# Shaping a nanobody for a DUF1456 protein

A phenylalanine sits in a loop of our target, its aromatic ring flanked in sequence by an asparagine and an arginine. The target is a DUF1456 family protein from Shewanellaceae, possibly just one domain of it, and the binder is a nanobody. Every structure and binding outcome here came from a predictive model, and none was measured.

The target sequence: MTNNDILRRLRFALNIHDSKMIRMFARVHREMEPELLLALMKKEDEEDYRPCDNRTLCQFLDALIIEKRGMKPGAGVPQPTNELNNNIILKKIRIALQYKEEDFIEMLALANFRLSKSELSALFRNPDQKNYRYCGDQVMRNFLKGLSIKLRGK

The starting nanobody: QVQLVESGGGLVQAGGSLRLSCAASGRTSSINATAWFRQAPGKEREFVAAVGWDGGTYYADSVKGRFTISRDNAKNTVFLQMNSLKPEDTAVYYCAAGSFLGLSRDSDNYTYWGQGTQVTVSS

The two are predicted to dock like this:
Amino acid sequence: MTNNDILRRLRFALNIHDSKMIRMFARVHREMEPELLLALMKKEDEEDYRPCDNRTLCQFLDALIIEKRGMKPGAGVPQPTNELNNNIILKKIRIALQYKEEDFIEMLALANFRLSKSELSALFRNPDQKNYRYCGDQVMRNFLKGLSIKLRGK
Amino acid sequence: QVQLVESGGGLVQAGGSLRLSCAASGRTSSINATAWFRQAPGKEREFVAAVGWDGGTYYADSVKGRFTISRDNAKNTVFLQMNSLKPEDTAVYYCAAGSFLGLSRDSDNYTYWGQGTQVTVSS
């Protein structure tokens, strides 16, 4: 599962049009060219496909947090990181949507995927903690599918 | 890698019972989810039951109350106890395993598959 897949699925679930995408990137000091945005939405086998790097996906997720939660006075725009995995992506989505554990379990269940509260908690732990578990692509894919079903019916 | 071998299939009368086994070998410590799927001729493969490393279970509605999935971690073996068998339970039963957390009804989520074992329920 690529960062492009995550970006496409997430914007679809949240029904974010191209003009709003560009405005969101501008809020995190990223001038997103329309041609680049279109290229990021391409599948790997399509002409003009451009891989979405971790920095770009991180900028989108931070922009989504600002869009949904607003900016703290005096906080400034977060610096994007090059260290991005499914656990970090889920944490940023959790912050943006203000989801509780029950919401994540509901989204997964809509995709015919069962995750216990203890398993979900393990995905949100710090990597240094004993019961930390890596979030696999199956969990991410099914969460985004469930989110799409919930928010768009499909 | 992980290898899965099913056993315990066969011919049984309606109302009878069978116990399927799925033995795992290889890098079995990477397995978190184990599931049974079945496929009747001319039909799509369908989910039967799954068990997680933590003992959590997930059942298809059509088998709930009749089938029980269980795990023996010491033997790296998962069992499907099938009671009150009906002719519509006739299928090839496949064991599948994945390294992901959670339990999925979608066969595409499972990486490792066995060869299958035939279950035939006569009326």

Residues are numbered sequentially along each chain, without an antibody numbering scheme. In each round, a script swapped residues in the working design, the best nanobody so far. The starting sequence served first, although the model could not place it on the target with confidence.

## Round 1: Leu103 to Phe

Predicted binding was impaired when Leu103, in the nanobody's third binding loop (CDR3), became Phe. The swap traded a flexible, branched side chain for a larger, flat ring. Neither version settled into a reliable pose, so no contacts could explain the drop, and the starting design stayed.

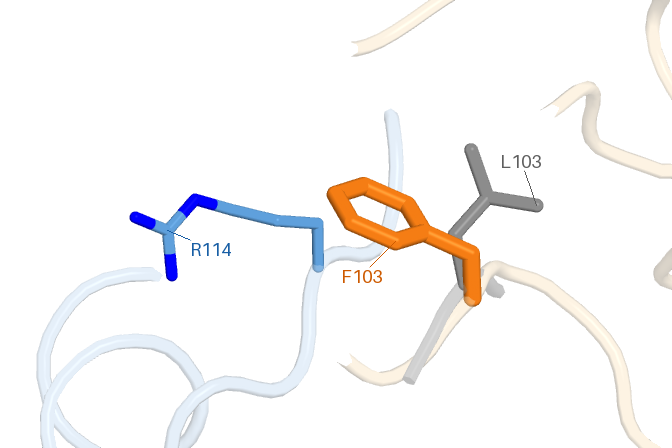
Leu103 to Phe near the target's Arg114, with the old side chain in gray, the new one in orange and the target in blue. Throughout, dashed lines are the polar contacts of just the one model drawn; the description keeps to bonds found in a majority of the models.

## Round 2: Thr57 to Ile, Phe100 to Val, Leu101 to Ser

This variant was built from the starting design and was predicted to be the weaker binder. Position 57 in CDR2 lost a hydroxyl, while two neighboring CDR3 positions gave up much of their hydrophobic bulk. The pose remained uncertain, and no single swap could be blamed.

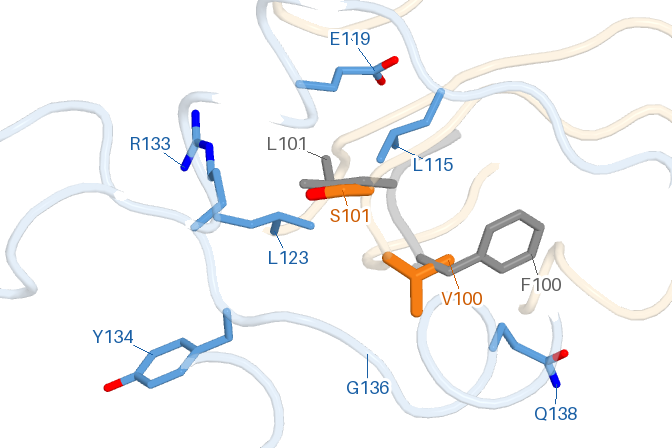
Leu101 to Ser and Phe100 to Val, with target residues including Leu115, Glu119, Arg133 and Gln138.

## Round 3: Tyr58 to Ile, Leu101 to Ile, Gly102 to Ser

Carrying these swaps, the nanobody was probably a weaker binder than the working design, according to the model. CDR2 lost an aromatic ring, and CDR3 exchanged a flexible glycine for serine next to a reshaped hydrophobic side chain. Again there was no dependable interface to interpret, and the set was dropped.

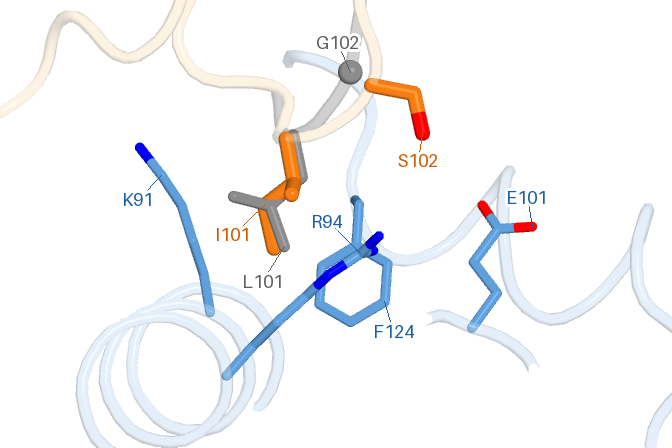
Leu101 to Ile and Gly102 to Ser, with the old binder laid onto the new pose near the target's Lys91, Arg94, Glu101 and Phe124.

## Round 4: Arg105 to Ser

The Arg105 to Ser variant lost predicted affinity. It replaced a long, positively charged CDR3 side chain with a short, neutral one. With the docking unresolved both before and after, it was unclear whether charge or reach mattered. Arg105 stayed.

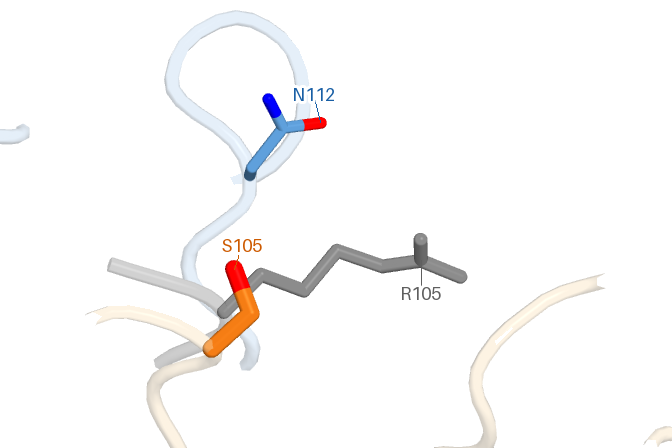
Arg105 to Ser beside the target's Asn112.

## Round 5: Leu101 to Arg

With Leu101 changed to Arg, the modelled interface was likely worse than the working design's. A charge in place of a greasy CDR3 side chain can be costly to bury, but no trustworthy pose emerged to test that idea. The leucine was retained.

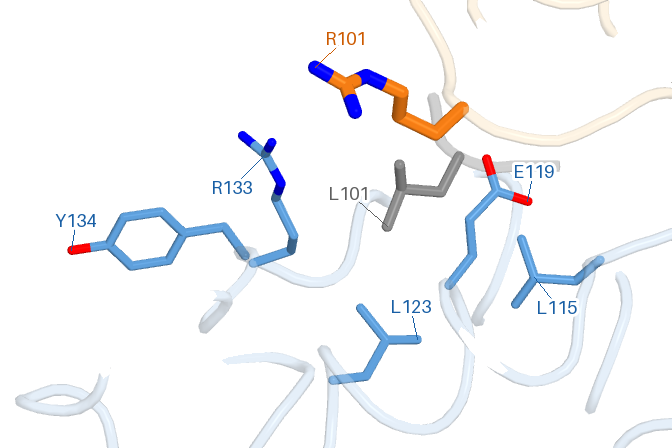
Leu101 to Arg among the target's Leu115, Glu119, Leu123, Arg133 and Tyr134.

## Round 6: Ser104 to Tyr

The model suggested that Ser104 to Tyr hindered recognition of the target. A small CDR3 residue became a bulky aromatic one, and the nanobody still had no clear placement. The cause stayed unknown, and the starting design remained in use.

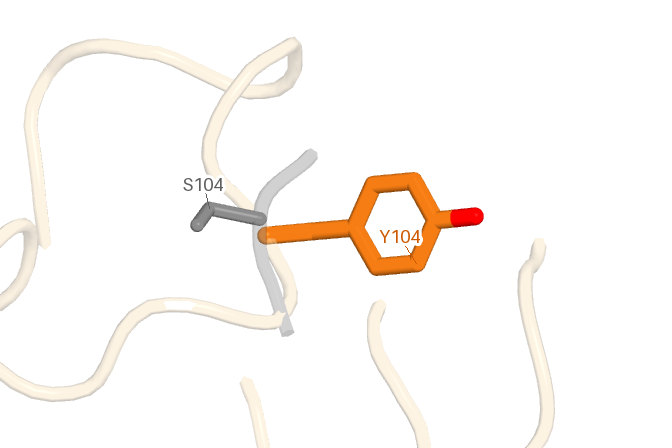
Ser104 to Tyr, with the old binder laid onto the new pose and no target residue close enough to draw.

## Round 7: Leu103 to Ile

Predicted binding improved under Leu103 to Ile, and this variant became the working design. For the first time the nanobody took a confident pose, in which the backbone of Ile103 hydrogen-bonded to the backbone of the target's Arg114.

Leucine and isoleucine have the same atoms, but isoleucine branches closer to the main chain and tends to favor an extended backbone. That may have prepared CDR3 to pair with the target's loop, which would also fit the poorer showing of phenylalanine, another residue without that early branch.

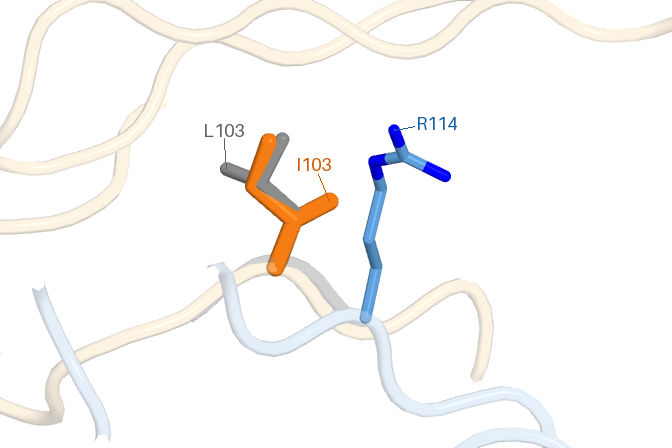
Leu103 to Ile beside the target's Arg114.

## Round 8: Asp54 to Asn, Ser104 to His, Asn109 to His

Built from the new working design, this variant was predicted to be much the weaker binder and was discarded. All three original residues had touched the target. Asp54 in CDR2 had hydrogen-bonded to its Ser116 and Ser118, while resting against the like-charged Glu119. In CDR3, Ser104 had leaned on the target's Phe113, and Asn109 had hydrogen-bonded to its Gln138 and Asn142.

After the swaps, the confident pose was gone. Any relief from removing the charge at position 54 was presumably outweighed, perhaps by fitting histidine rings into close quarters, but the effects could not be separated.

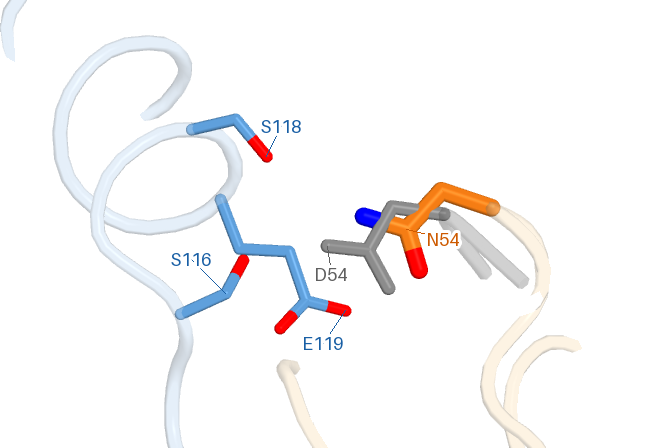
Asp54 to Asn, with the variant laid onto the earlier design's pose near the target's Ser116, Ser118 and Glu119.

## Round 9: Phe100 to Leu

With Leu replacing Phe100, the nanobody was predicted to be a far weaker binder. The CDR3 ring had rested against the target's Phe113 and Gln138, and without it the model lost confidence in the pose. Leucine is also hydrophobic, so the broad, flat face of the ring probably mattered more than greasiness alone. Phe100 stayed.

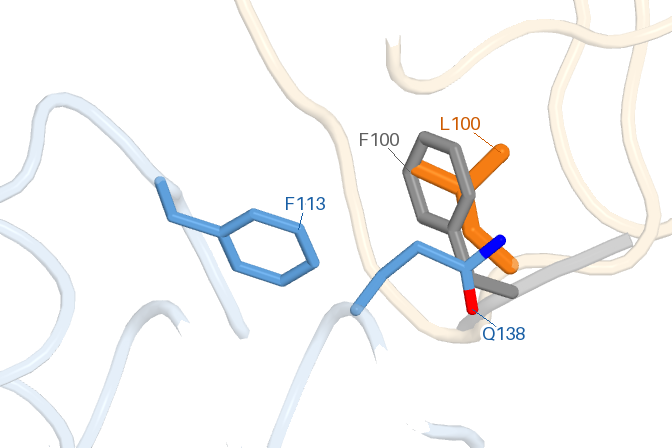
Phe100 to Leu next to the target's Phe113 and Gln138.

## Round 10: Asn32 to Gly, Gly102 to Arg, Asn109 to Asp

This variant lost a great deal of predicted affinity and was set aside. Asn32 in CDR1 had made no lasting contact with the target. The backbone of Gly102 had hydrogen-bonded to the target's Glu119, and Asn109 had engaged its Gln138 and Asn142.

No reliable pose survived. A long arginine might have crowded the glycine's spot, or the new glycine might have loosened CDR1, but the combined result could not convict any one swap.

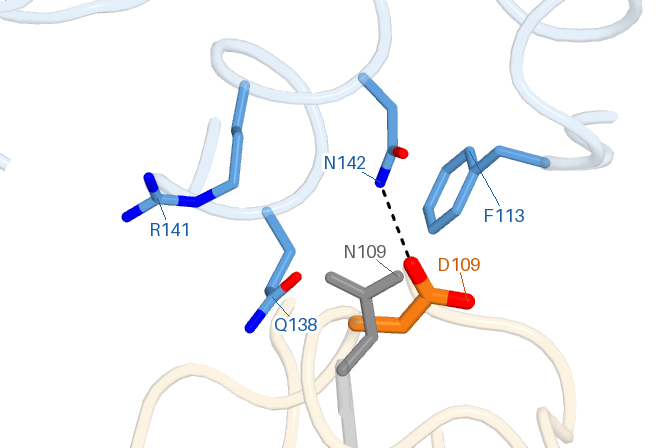
Asn109 to Asp, with the target's Phe113, Gln138, Arg141 and Asn142.

## Round 11: Gly102 to Tyr

With Gly102 changed to Tyr, the modelled interface was far worse than the working design's. The confident pose disappeared, and with it the glycine's backbone hydrogen bond to the target's Glu119. Glycine needs little room and permits bends that other residues resist. Either property could explain why it outperformed tyrosine here, and would fit the earlier sets containing serine or arginine. It was kept.

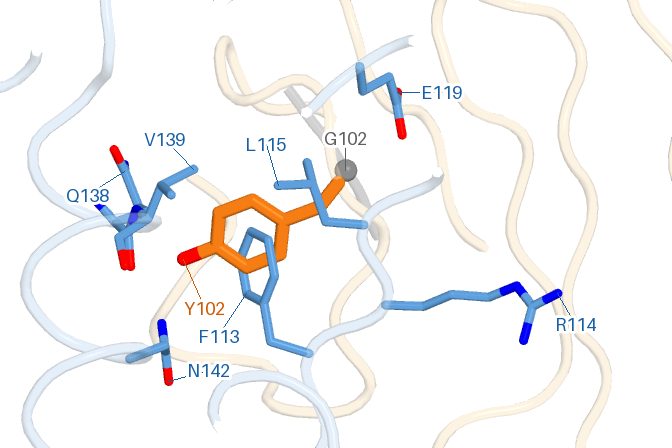
Gly102 to Tyr, with the variant laid onto the earlier design's pose among target residues including Phe113, Leu115, Glu119 and Val139.

## Round 12: Tyr58 to Trp

The model suggested that Tyr58 to Trp enhanced recognition of the target, and the swap was carried forward. In CDR2, tyrosine had contacted only the target's Arg114. Tryptophan lay across Asn112, Phe113 and Arg114, so its larger ring system probably helped by covering more of the loop.

CDR3 adjusted too. Leu101 now met the target's Leu115, Ile103 nestled against Arg114, and Ser104 hydrogen-bonded to the backbone of Asn112. Gly102 lost its bond to the target's Glu119, suggesting that this bond was not the glycine's main contribution.

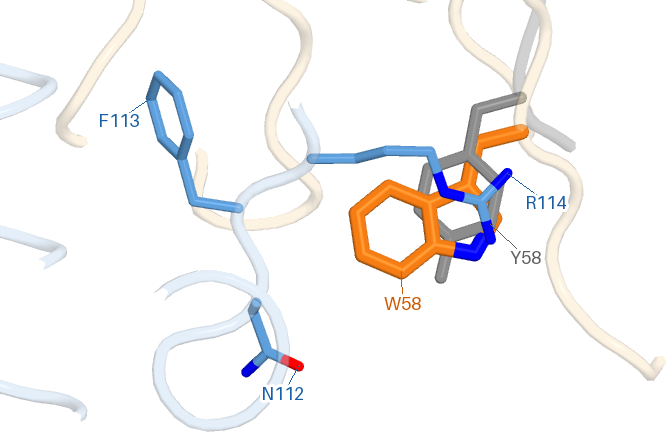
Tyr58 to Trp alongside the target's Asn112, Phe113 and Arg114.

## Round 13: Phe100 to Ile

Predicted binding was severely impaired under Phe100 to Ile. Isoleucine still touched the target's Phe113 and Gln138, just as the ring had, so the contact partners alone did not explain the loss. Together with the leucine result, this suggested that an aliphatic side chain could not reproduce the aromatic fit. The working design kept Phe100.

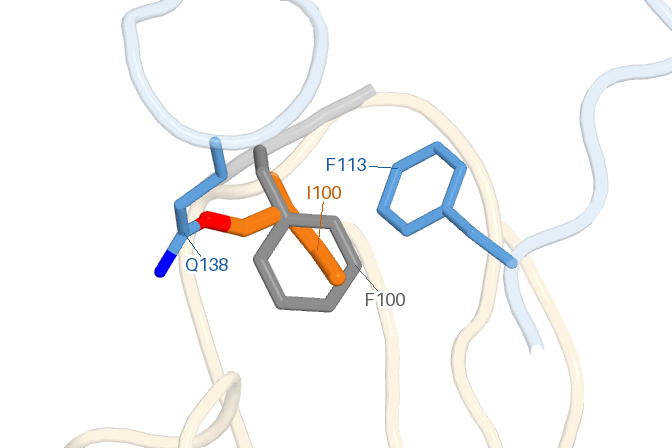
Phe100 to Ile next to the target's Phe113 and Gln138.

## Round 14: Trp53 to Ile, Asp106 to Asn, Asn109 to Asp

This variant was predicted to be a much stronger binder and became the working design. In CDR2, Trp53 had only grazed the target's Glu119 and Arg133, and Ile53 merely brushed Glu119.

The new contacts were in CDR3. Asp106 had made glancing contact with the target's Asn112 and Lys145, whereas Asn106 hydrogen-bonded to Asn142 and the backbone of Ala111. An amide can donate hydrogen bonds, which a charged carboxylate cannot. At position 109, Asp kept the existing bond to the target's Asn142, regained the packing and backbone hydrogen bond with Gln138, and added a salt bridge to Arg141.

Elsewhere, Asp54 stopped packing against the target's Glu119, and Ser104 lost its bond to Asn112. Better polar pairing plausibly drove the gain, though no swap was isolated. Asp109 had also been in round 10, a reminder that a losing set can contain a residue that works in other company.

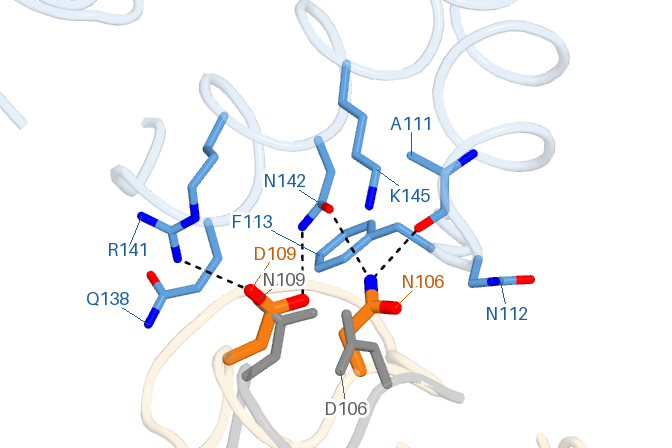
Asn109 to Asp and Asp106 to Asn, with target residues including Ala111, Gln138, Arg141 and Asn142.

## Round 15: Trp58 to Gln, Phe100 to Leu, Ile103 to Tyr

Carrying these swaps, the nanobody was expected to be a far weaker binder than the working design. Trp58 had covered the target's Asn112 through Arg114, Phe100 had met Phe113 and Gln138, and Ile103 had both packed against and hydrogen-bonded to Arg114. With all three replaced, the pose became unreliable. Leu100 had already done badly alone, so the cost of the other two remained unknown, and none was kept.

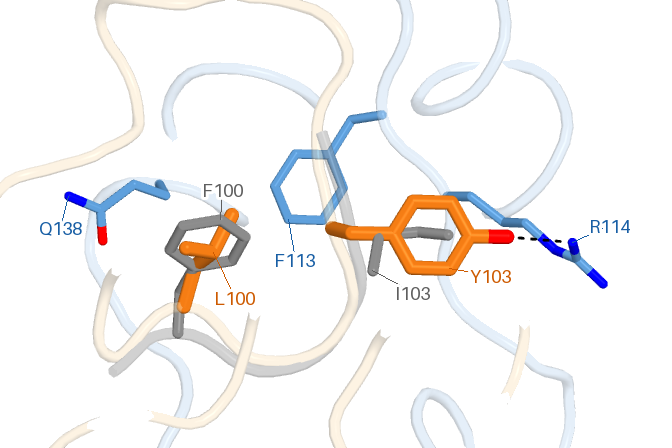
Ile103 to Tyr and Phe100 to Leu, with the target's Phe113, Arg114 and Gln138.

## What this target wants

The best design came from round 14. It carried Ile53, Trp58, Ile103, Asn106 and Asp109, had a confident modelled interface, and was predicted to bind far better than the starting nanobody.

Its sequence: QVQLVESGGGLVQAGGSLRLSCAASGRTSSINATAWFRQAPGKEREFVAAVGIDGGTWYADSVKGRFTISRDNAKNTVFLQMNSLKPEDTAVYYCAAGSFLGISRNSDDYTYWGQGTQVTVSS

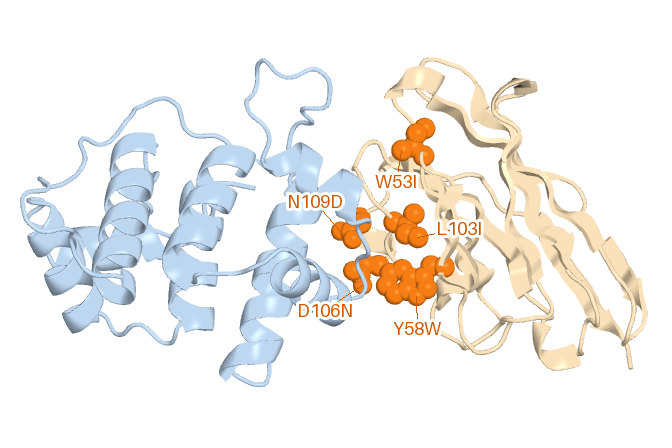
The whole final complex, with the target in pale blue, the binder in pale orange and side chains that differ from the start as orange spheres.

The predictions favored a binder that gripped the target's loop from Asn112 to Arg114. That meant a broad aromatic at binder position 58, phenylalanine at 100 against the target's Phe113 and Gln138, and isoleucine at 103. Backbone hydrogen bonds tied the binder's Thr57 and Ile103 to the target's Arg114, and its Arg105 to Asn112.

Along the neighboring helix, the favored combination was a neutral amide at binder position 106 and a carboxylate at 109, both bonding to the target's Asn142, with the acid also pairing with Arg141. At the other edge, the binder's Leu101 lay against the target's Glu119 and Arg133. Its Asp54 hydrogen-bonded to the target's Ser116, though it remained close to the like-charged Glu119.

The predictions argued most strongly against aliphatic replacements for the binder's Phe100 and against bulk at Gly102. On weaker evidence, gathered before there was a confident pose, they also disfavored arginine at 101, aromatic rings at 103 or 104, and shortening Arg105 to serine.